The patch this nanobody has to cover is chemically mixed. Its helices and loops offer greasy and aromatic side chains that want to be buried away from water, but lysines and arginines sit among them, and so do backbone groups that can form hydrogen bonds. A binder therefore has two jobs: cover the oily surface snugly, and avoid stranding polar groups without partners.

The target is a polymerase beta nucleotidyltransferase domain-containing protein from a Gemmatimonadota bacterium. Every structure and every outcome here is computed, not measured, so whether any of these designs really binds is unknown.

Target sequence: MILDKDREAITRTAKTYRIKRLVLFGSSADPVREGRDIDLGVEGLPANDFYRFYGDLLFCVSKPVDLVDLSQDSKFTRLIRQEGVPLYDAAQNAG

Starting nanobody sequence: QVQLVETGGGLVQPGGSLRLSCAASGFTFSNSAMGWARQVPGKGLEWVSYIRNSRFIFYQDSVKGRFTISRDNAKSTVYLQMNSLKPEDTAVYYCATNDEDEDDYIPEISWGQGTQVTVSS

Modelled complex:
Amino acid sequence: MILDKDREAITRTAKTYRIKRLVLFGSSADPVREGRDIDLGVEGLPANDFYRFYGDLLFCVSKPVDLVDLSQDSKFTRLIRQEGVPLYDAAQNAG
Amino acid sequence: QVQLVETGGGLVQPGGSLRLSCAASGFTFSNSAMGWARQVPGKGLEWVSYIRNSRFIFYQDSVKGRFTISRDNAKSTVYLQMNSLKPEDTAVYYCATNDEDEDDYIPEISWGQGTQVTVSS
Repeated sequence: MILDKDREAITRTAKTYRIKRLVLFGSSADPVREGRDIDLGVEGLPANDFYRFYGDLLFCVSKPVDLVDLSQDSKFTRLIRQEGVPLYDAAQNAG
Repeated sequence: QVQLVETGGGLVQPGGSLRLSCAASGFTFSNSAMGWARQVPGKGLEWVSYIRNSRFIFYQDSVKGRFTISRDNAKSTVYLQMNSLKPEDTAVYYCATNDEDEDDYIPEISWGQGTQVTVSS
């Protein structure tokens, strides 16, 4: 799991980038334990904005971030899409 | 006023090394996160490395194992040691920081003027 303040900061930052979806994976998807890192998958982020978004997150969260671009099609990204815990979805949160 | 001054850029051959330095003033350095970003022609700005403290350090995947960020709080200076340099590392490198006293606002990032790193045969 991740801290509520980090969840709020991540959601706020995602809205400024018009991101489609964010999911938690790895230790961040554990409902009980707080992981050492924030493990995040992002969908709908243009490739040129990836490391801009990544750095903006680092300045507003309490822990290191592992950010994975879910637009790539691999066994790893398919697993994250299947097993990840939703954090943000533009269709749900933007209205 | 926040001031950040980068030095240490230059021309180097592939496989070479450079050490960037960023002298900071106008804020409480020891409490502030510091970062390095680079402007790659045609791609915009991307974060390379970030340091808040020994437990909160970031490197983008393309530089892991080759670049090392560090800070010296007594000198108000952040460093980027760049080893095994590749042509794709060619960019203008900027030092950056944020104000840590921001509540619910997105932090305002202050930037240096940049230093050119060119990796070419």

Residues are numbered sequentially along each chain, so the nanobody numbers may differ from standard antibody schemes. In the starting model, CDR2 does much of the work. The binder's Phe56 lies against the target's Leu58, Val61, Ser62, Lys63 and Pro64, while its Phe58 meets target Tyr51, Tyr54 and Leu58. The binder's Tyr50 and Arg52 reach target backbone through side-chain hydrogen bonds. Target Phe59 is a shared landing point, touched by binder residues from CDR1, CDR2, CDR3 and the framework. Each round below changes the best design so far and is compared with it.

Round 1: what do p.Arg55Asp + p.Phe56Ile, neighbors in CDR2, do together?

Prediction: the pair scores below the starting design, which stays the best design so far. Arg55 makes only slight contact with target Pro64, whereas Phe56 covers a broad stretch from Leu58 to Pro64. With both replacements, the model no longer places either residue reliably. Isoleucine is still greasy but has no aromatic ring, which may leave that stretch less well covered. Because the two changes came together, the loss can't be assigned to either one.

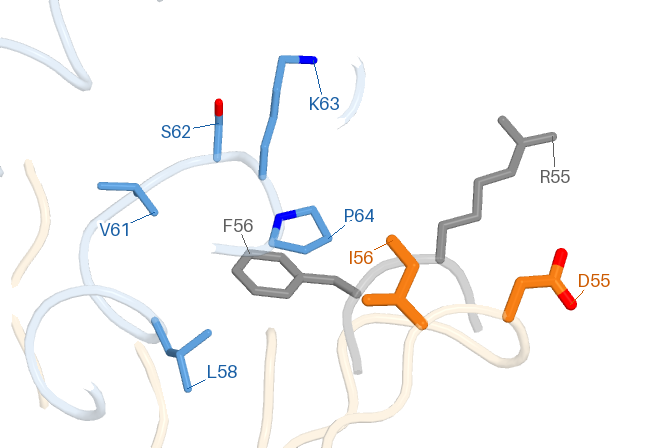
Close-up of p.Arg55Asp + p.Phe56Ile, with old side chains in gray, new ones in orange, and target residues Leu58, Val61, Ser62, Lys63 and Pro64 in blue. Dashes in these pictures mark polar contacts in a single prediction; the text goes by what most predictions agree on, which may be fewer bonds.

Round 2: what if Phe56 becomes polar, with a change in CDR3 as well, p.Phe56Gln + p.Thr97Leu?

Prediction: predicted affinity falls, and the starting design is kept. Phe56 again loses its dependable placement over the target's Leu58–Pro64 stretch. Thr97, which only grazes target Phe59, gains no reliable contact as leucine. A likely reason is that glutamine's polar amide is a poor substitute for an aromatic ring on a largely greasy surface, though the paired change at 97 keeps this from being a clean test.

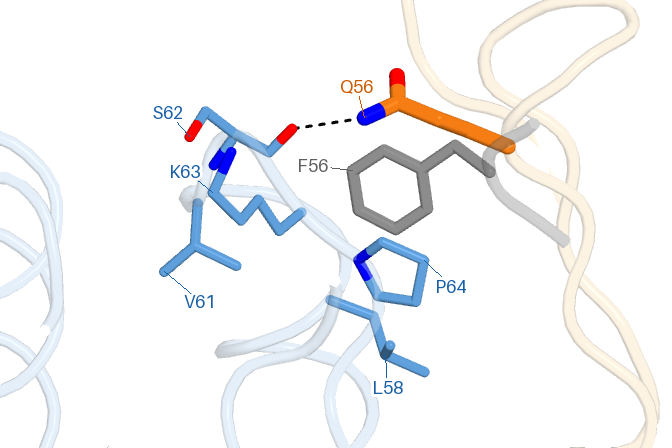
Close-up of p.Phe56Gln, with target residues Leu58, Val61, Ser62, Lys63 and Pro64.

Round 3: does one added hydroxyl matter at the other CDR2 phenylalanine, p.Phe58Tyr?

Prediction: yes, and the variant scores below the best design so far, which doesn't change. Phe58 starts out against target Tyr51, Tyr54 and Leu58. As tyrosine, it has no trustworthy position in the model. The two side chains differ only by that hydroxyl, so the inference is that a polar group is unwelcome in this contact. This is a single replacement, so the result belongs to position 58 alone.

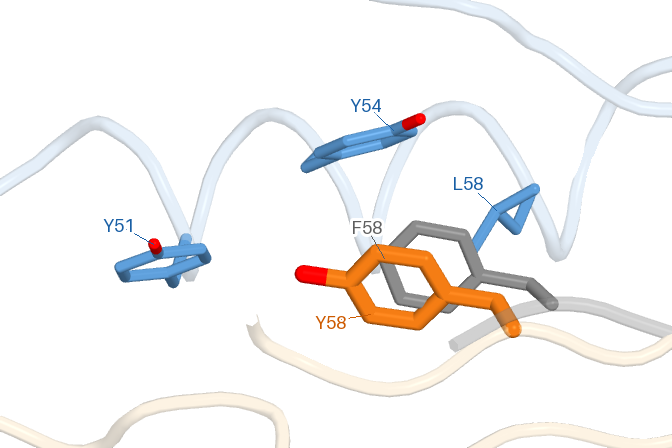
Close-up of p.Phe58Tyr, with target residues Tyr51, Tyr54 and Leu58.

Round 4: can a larger aromatic side chain take over in CDR2, p.Tyr50Trp?

Prediction: the replacement scores below the starting design, which carries on. Tyr50 does two things at once: its ring rests on target Leu58 and Phe59, and its side chain hydrogen-bonds to the backbone of Leu58. Neither contact can be relied on with tryptophan. Tryptophan is aromatic too, but it is bulkier and has no hydroxyl, so it may not be able to do both jobs.

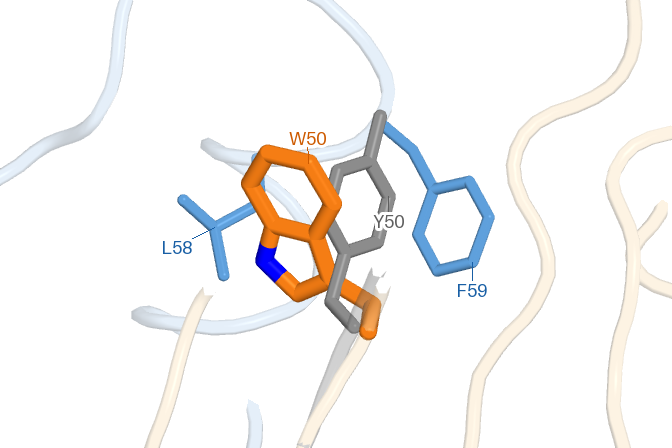
Close-up of p.Tyr50Trp, the variant laid onto the earlier design's pose, with target residues Leu58 and Phe59.

Round 5: what happens when a polar CDR3 residue beside target Phe59 turns greasy, p.Asn98Ile?

Prediction: predicted affinity falls, and the best design so far remains the starting one. On paper, isoleucine looks like a natural partner for a phenylalanine. Yet the contact that Asn98 makes with target Phe59 is no longer dependable after the change. The contacts don't show why asparagine is preferred, so the useful point is narrow: matching greasy with greasy is no guarantee at this position.

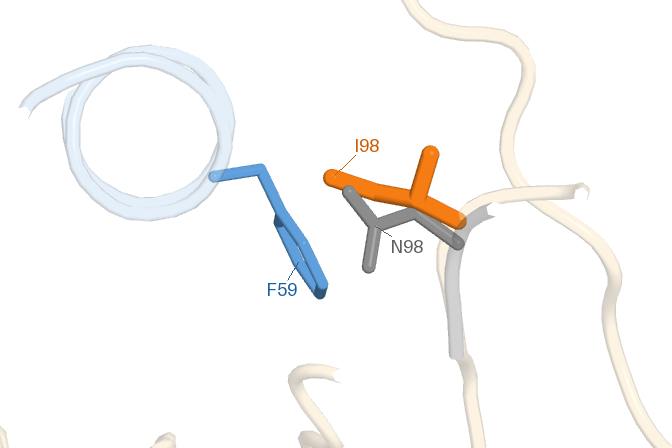
Close-up of p.Asn98Ile, with target residue Phe59.

Round 6: does a rigid residue farther along CDR3 change anything, p.Ile106Pro?

Prediction: hardly at all. The variant scores about level with the starting design, which is retained. Neither isoleucine nor proline holds a lasting contact with the target here, which fits the flat result. It describes position 106 only in this starting context, where the side chain has little to lose.

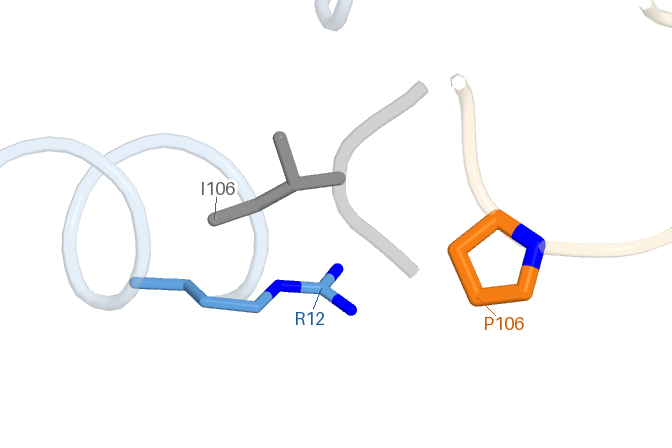
Close-up of p.Ile106Pro, the old binder laid onto the new pose, with target residue Arg12.

Round 7: what do a smaller CDR1 residue and a new aromatic in CDR3 do together, p.Ala33Gly + p.Asp103Tyr?

Prediction: predicted affinity rises by a large margin, and this pair becomes the best design so far. Oddly, neither new residue makes much direct contact. Gly33 only brushes target Phe59, where Ala33 had rested against it, and Tyr103 has no lasting partner. The gains lie elsewhere in the binder: Trp47 hydrogen-bonds to target Asp56, Tyr105 lies on Lys5, and Ile106 lies on Arg12. That suggests a shift in how the nanobody sits, but the two replacements can't be credited separately.

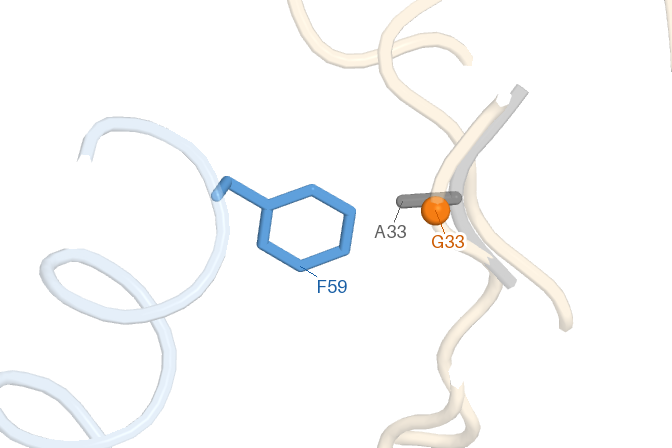
Close-up of p.Ala33Gly, with target residue Phe59.

Round 8: can position 33, now glycine, carry a large greasy side chain, p.Gly33Leu?

Prediction: the variant scores far below the best design so far, so Gly33 stays. Glycine touches target Phe59 only lightly, and leucine finds no settled place there. Leucine is greasy enough for a phenylalanine neighbor, so size is the likelier problem. This single replacement argues against bulk at position 33, although it doesn't show how much glycine itself helped in the previous round.

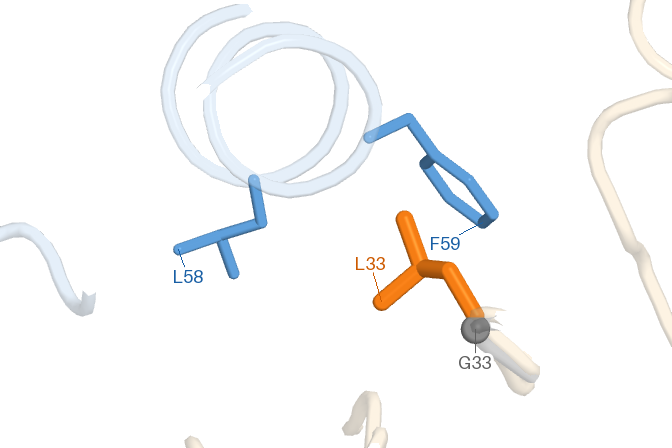
Close-up of p.Gly33Leu, the variant laid onto the earlier design's pose, with target residues Leu58 and Phe59.

Round 9: what if an acidic CDR3 residue loses its side chain altogether, p.Asp104Gly?

Prediction: the variant scores above its parent and becomes the best design so far. Asp104 had made only marginal contact with target Cys60. Gly104 pairs backbone to backbone with Cys60, and its backbone also hydrogen-bonds to Arg12. Nearby, Tyr103 now lies on target Val61, and Trp47 gains a bond to the backbone of Arg52, while Tyr105 gives up Lys5. A plausible reading is that removing a charged side chain lets the loop's backbone come close.

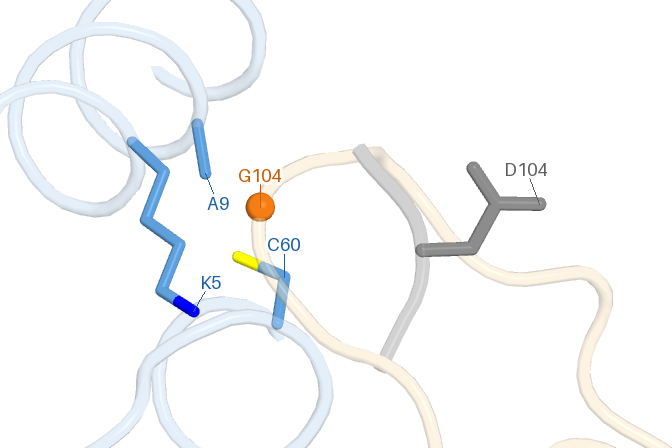
Close-up of p.Asp104Gly, the old binder laid onto the new pose, with target residues Lys5, Ala9 and Cys60.

Round 10: how does a small polar side chain do in place of the CDR2 tyrosine, alongside a new acid in CDR3, p.Tyr50Asn + p.Thr97Asp?

Prediction: predicted affinity falls steeply, and the Gly104 design is kept. Tyr50's packing on target Leu58 and Phe59 and its bond to the Leu58 backbone both become unreliable, as does Thr97's light touch on Phe59. Asparagine can form hydrogen bonds but has no aromatic ring, a probable part of the cost. The new charge at 97 may contribute too, and this round can't separate them.

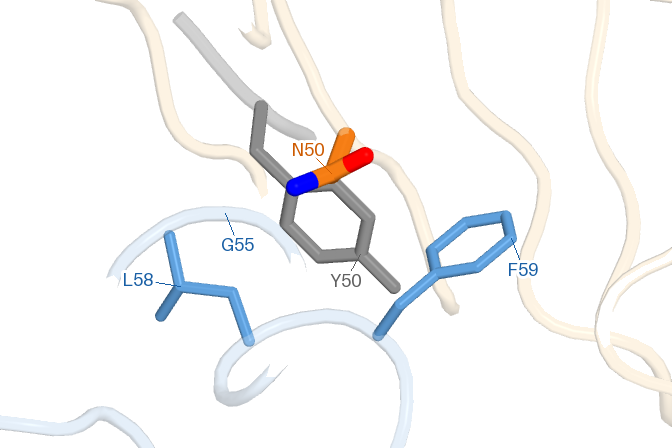
Close-up of p.Tyr50Asn, with target residues Gly55, Leu58 and Phe59.

Round 11: what becomes of two more CDR2 anchors when both change, p.Arg52His + p.Phe58Leu?

Prediction: the pair scores far below the best design so far, which is unchanged. Arg52 had held the backbone of target Leu58 and Val61 through its side chain, and Phe58 had covered Tyr51, Tyr54 and Leu58. The model places neither new residue with confidence. Histidine is shorter than arginine and leucine lacks a ring, so either could plausibly hurt, but the blame stays shared.

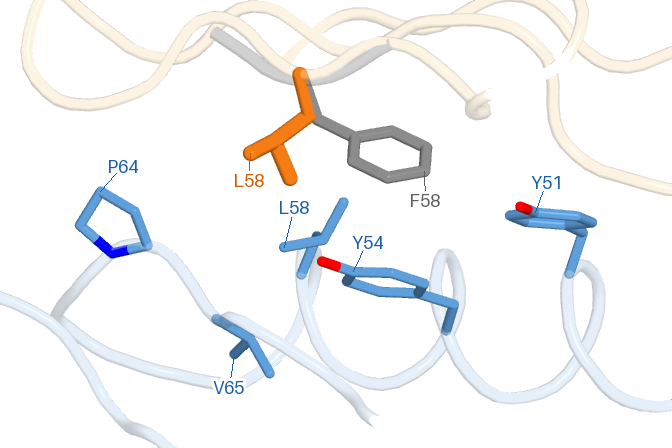
Close-up of p.Phe58Leu, the variant laid onto the earlier design's pose, with target residues Tyr51, Tyr54, Leu58, Pro64 and Val65.

Round 12: does the shape of a greasy CDR3 side chain matter, p.Ile109Leu?

Prediction: it does, because the variant scores above its parent and becomes the best design so far. The contact list offers little explanation. Both isoleucine and leucine lie against target Phe59, and the design even loses the Gly104 backbone bond to Arg12. The two side chains are equally greasy and differ only in where they branch, so a better fit on the phenylalanine is possible but not demonstrated.

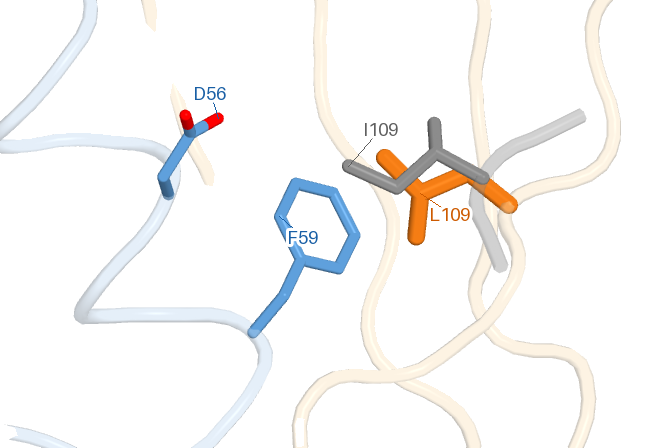
Close-up of p.Ile109Leu, with target residues Asp56 and Phe59.

Round 13: would a hydroxyl help at the broad CDR2 contact, p.Phe56Tyr?

Prediction: the variant scores below the best design so far, and Phe56 is retained. The contacts alone would suggest otherwise. Tyr56 still covers target Leu58, Lys63 and Pro64, and its side chain adds hydrogen bonds to the backbone of Leu58 and Lys63. Tyr103 also picks up Ser62. One possible reason is the cost of pulling a polar hydroxyl out of water, which new bonds need not repay.

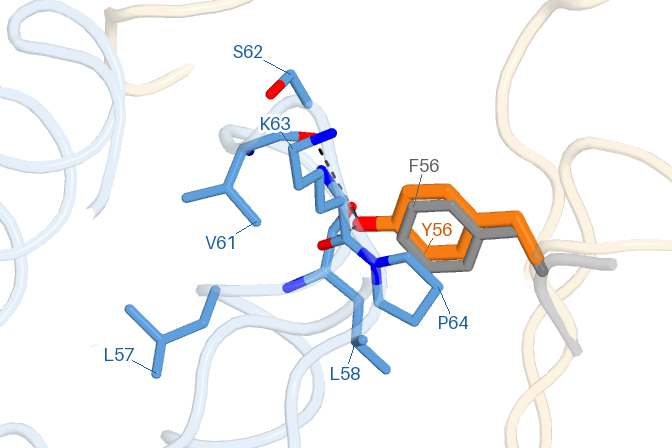
Close-up of p.Phe56Tyr, with target residues Leu57, Leu58, Val61, Ser62, Lys63 and Pro64.

Round 14: can a long, positively charged side chain replace the CDR3 tyrosine, p.Tyr103Arg?

Prediction: predicted affinity falls, and Tyr103 stays in the best design so far. By this stage Tyr103 lies across target Phe59, Cys60 and Val61. Arginine keeps no lasting contact with any of them, and the neighboring Gly104 loses its backbone pairing with Cys60. The likely reason is that a charged side chain suits this greasy trio less well than an aromatic ring.

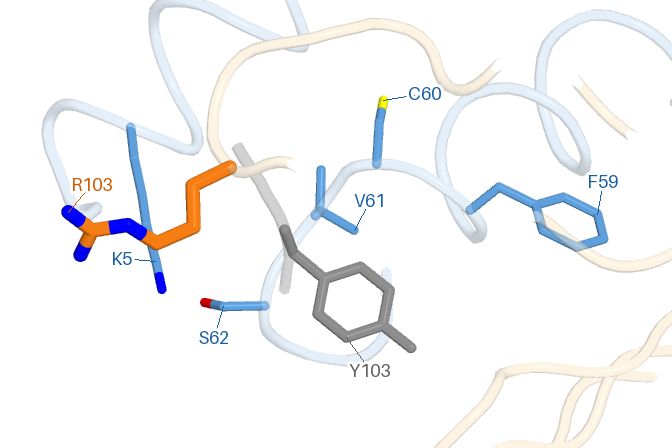
Close-up of p.Tyr103Arg, with target residues Lys5, Phe59, Cys60, Val61 and Ser62.

Round 15: how does tyrosine at 56 fare when position 109 also returns to isoleucine, p.Phe56Tyr + p.Leu109Ile?

Prediction: the pair scores far below the best design so far, which keeps Phe56 and Leu109. Once more the contacts look healthy. Tyr56 covers Leu58, Lys63 and Pro64 and bonds to the backbone of Leu58 and Lys63, while Ile109 still rests on Phe59. The listed contacts don't explain the size of the drop, though its direction agrees with the separate tests at both positions.

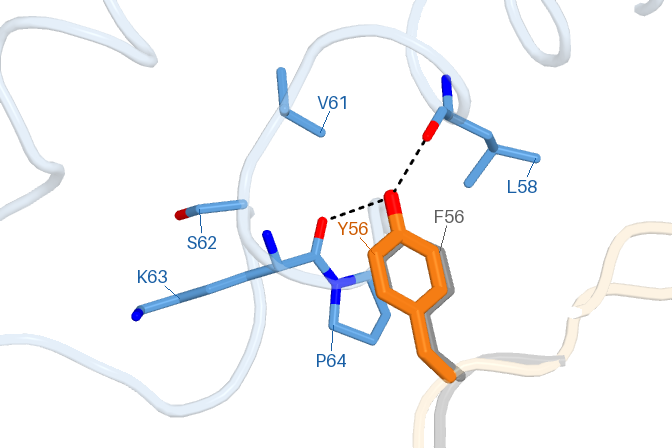
Close-up of p.Phe56Tyr, with target residues Leu58, Val61, Ser62, Lys63 and Pro64.

Round 16: what does a positive charge do at the CDR2 tyrosine, p.Tyr50Arg?

Prediction: predicted affinity falls by a large margin, and Tyr50 remains. The ring's packing on target Leu58 and Phe59 and the bond to the Leu58 backbone can no longer be counted on. Arginine can form hydrogen bonds, but its charge is a poor match for two greasy neighbors, which probably accounts for some of the loss. Here the change stands alone, so the result belongs to position 50.

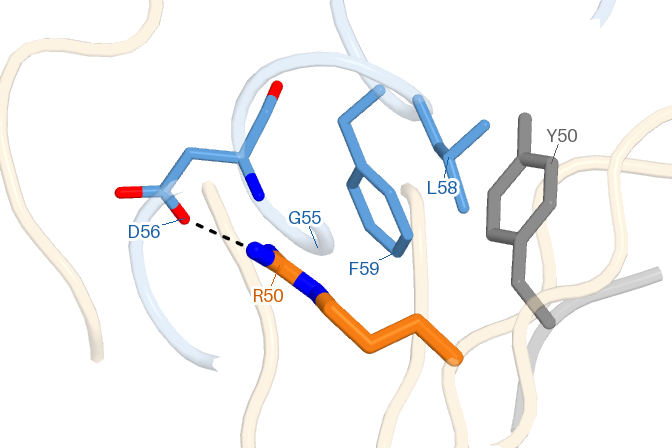
Close-up of p.Tyr50Arg, with target residues Gly55, Asp56, Leu58 and Phe59.

Round 17: what if Tyr50 keeps its ring but loses its hydroxyl, while the acid returns in CDR3, p.Tyr50Phe + p.Gly104Asp?

Prediction: the pair scores far below the best design so far, which is kept. Phe50 still packs on target Leu58 and Phe59, but the bond to the Leu58 backbone is gone. Asp104 has no lasting contact, so the backbone pairing with Cys60 disappears. Tyr103 also lets go of Phe59 and Cys60, and Arg52 loses its bond to Val61. Losing hydrogen bonds on both loops is a reasonable explanation, with no way to divide it between the two replacements.

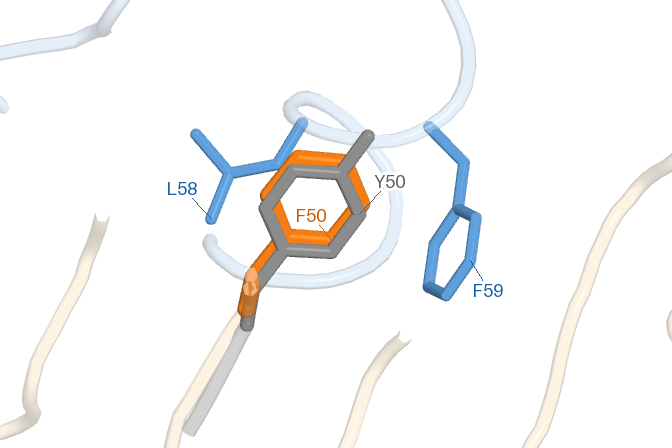
Close-up of p.Tyr50Phe, with target residues Leu58 and Phe59.

Round 18: how do an acid at 50 and a ringless greasy residue at 56 behave together, p.Tyr50Asp + p.Phe56Leu?

Prediction: the pair scores far below the best design so far, which again stands. Neither residue has a reliable place in the model, leaving Tyr50's contacts with Leu58 and Phe59 and Phe56's cover over Leu58, Lys63 and Pro64 all in doubt. Both replacements remove an aromatic ring, and one adds a negative charge, so a loss is unsurprising even though its source can't be pinned down.

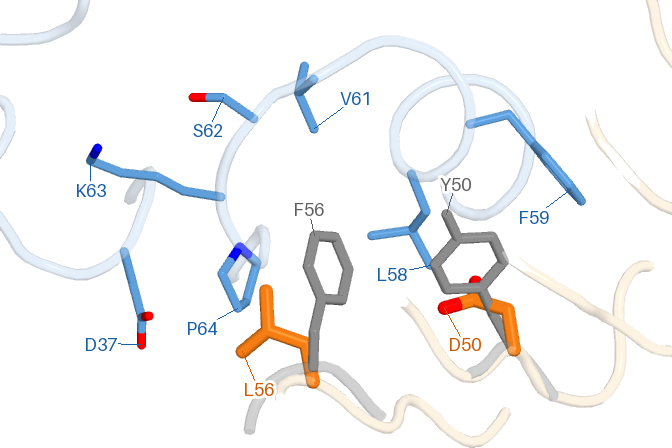
Close-up of p.Tyr50Asp + p.Phe56Leu, the variant laid onto the earlier design's pose, with target residues Asp37, Leu58, Phe59, Val61, Ser62, Lys63 and Pro64.

The overall best is therefore the design from round 12. It carries p.Ala33Gly + p.Asp103Tyr + p.Asp104Gly + p.Ile109Leu, scores far above the starting nanobody, and has a confidently modelled interface.

Final nanobody sequence: QVQLVETGGGLVQPGGSLRLSCAASGFTFSNSGMGWARQVPGKGLEWVSYIRNSRFIFYQDSVKGRFTISRDNAKSTVYLQMNSLKPEDTAVYYCATNDEDEYGYIPELSWGQGTQVTVSS

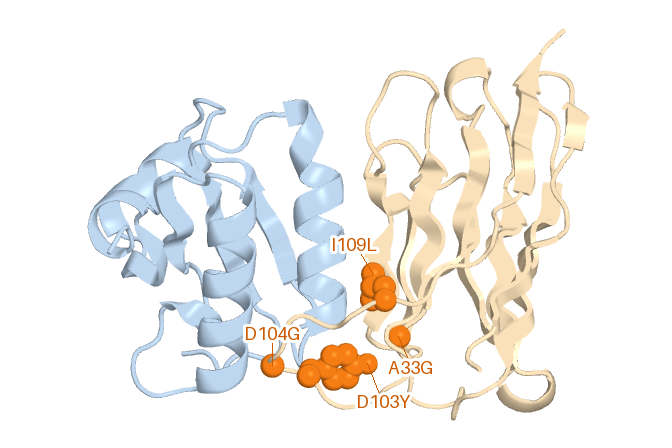
The whole final complex, with the target in pale blue, the binder in pale orange, and the side chains that differ from the start as orange spheres.

What does this target want from a binder? The predictions favor an aromatic CDR2 anchored on target Leu58 and its neighbors. Position 50 does best as tyrosine, which combines a ring with a hydrogen bond; every alternative tried there scores lower, though some were tested in pairs. Positions 56 and 58 favor phenylalanine, and adding a hydroxyl to either one lowers the score. Arg52 appears useful for holding target backbone, but it was only ever changed together with Phe58.

Around target Phe59, the predictions favor a small residue at 33, asparagine at 98 and leucine at 109. Bulky leucine at 33 is clearly disfavored, while the benefit of glycine over alanine remains tied to Tyr103. In CDR3, an aromatic at 103 is favored over arginine, and glycine at 104 over aspartate, with backbone pairing to Cys60 as the likely advantage. Position 106 was tested only before it gained its contact with Arg12, so its tolerance there may not carry over.

What to avoid is charge at position 50, bulk at 33, and the assumption that more hydrogen bonds mean a better design. Tyrosine at 56 gains bonds and still scores lower.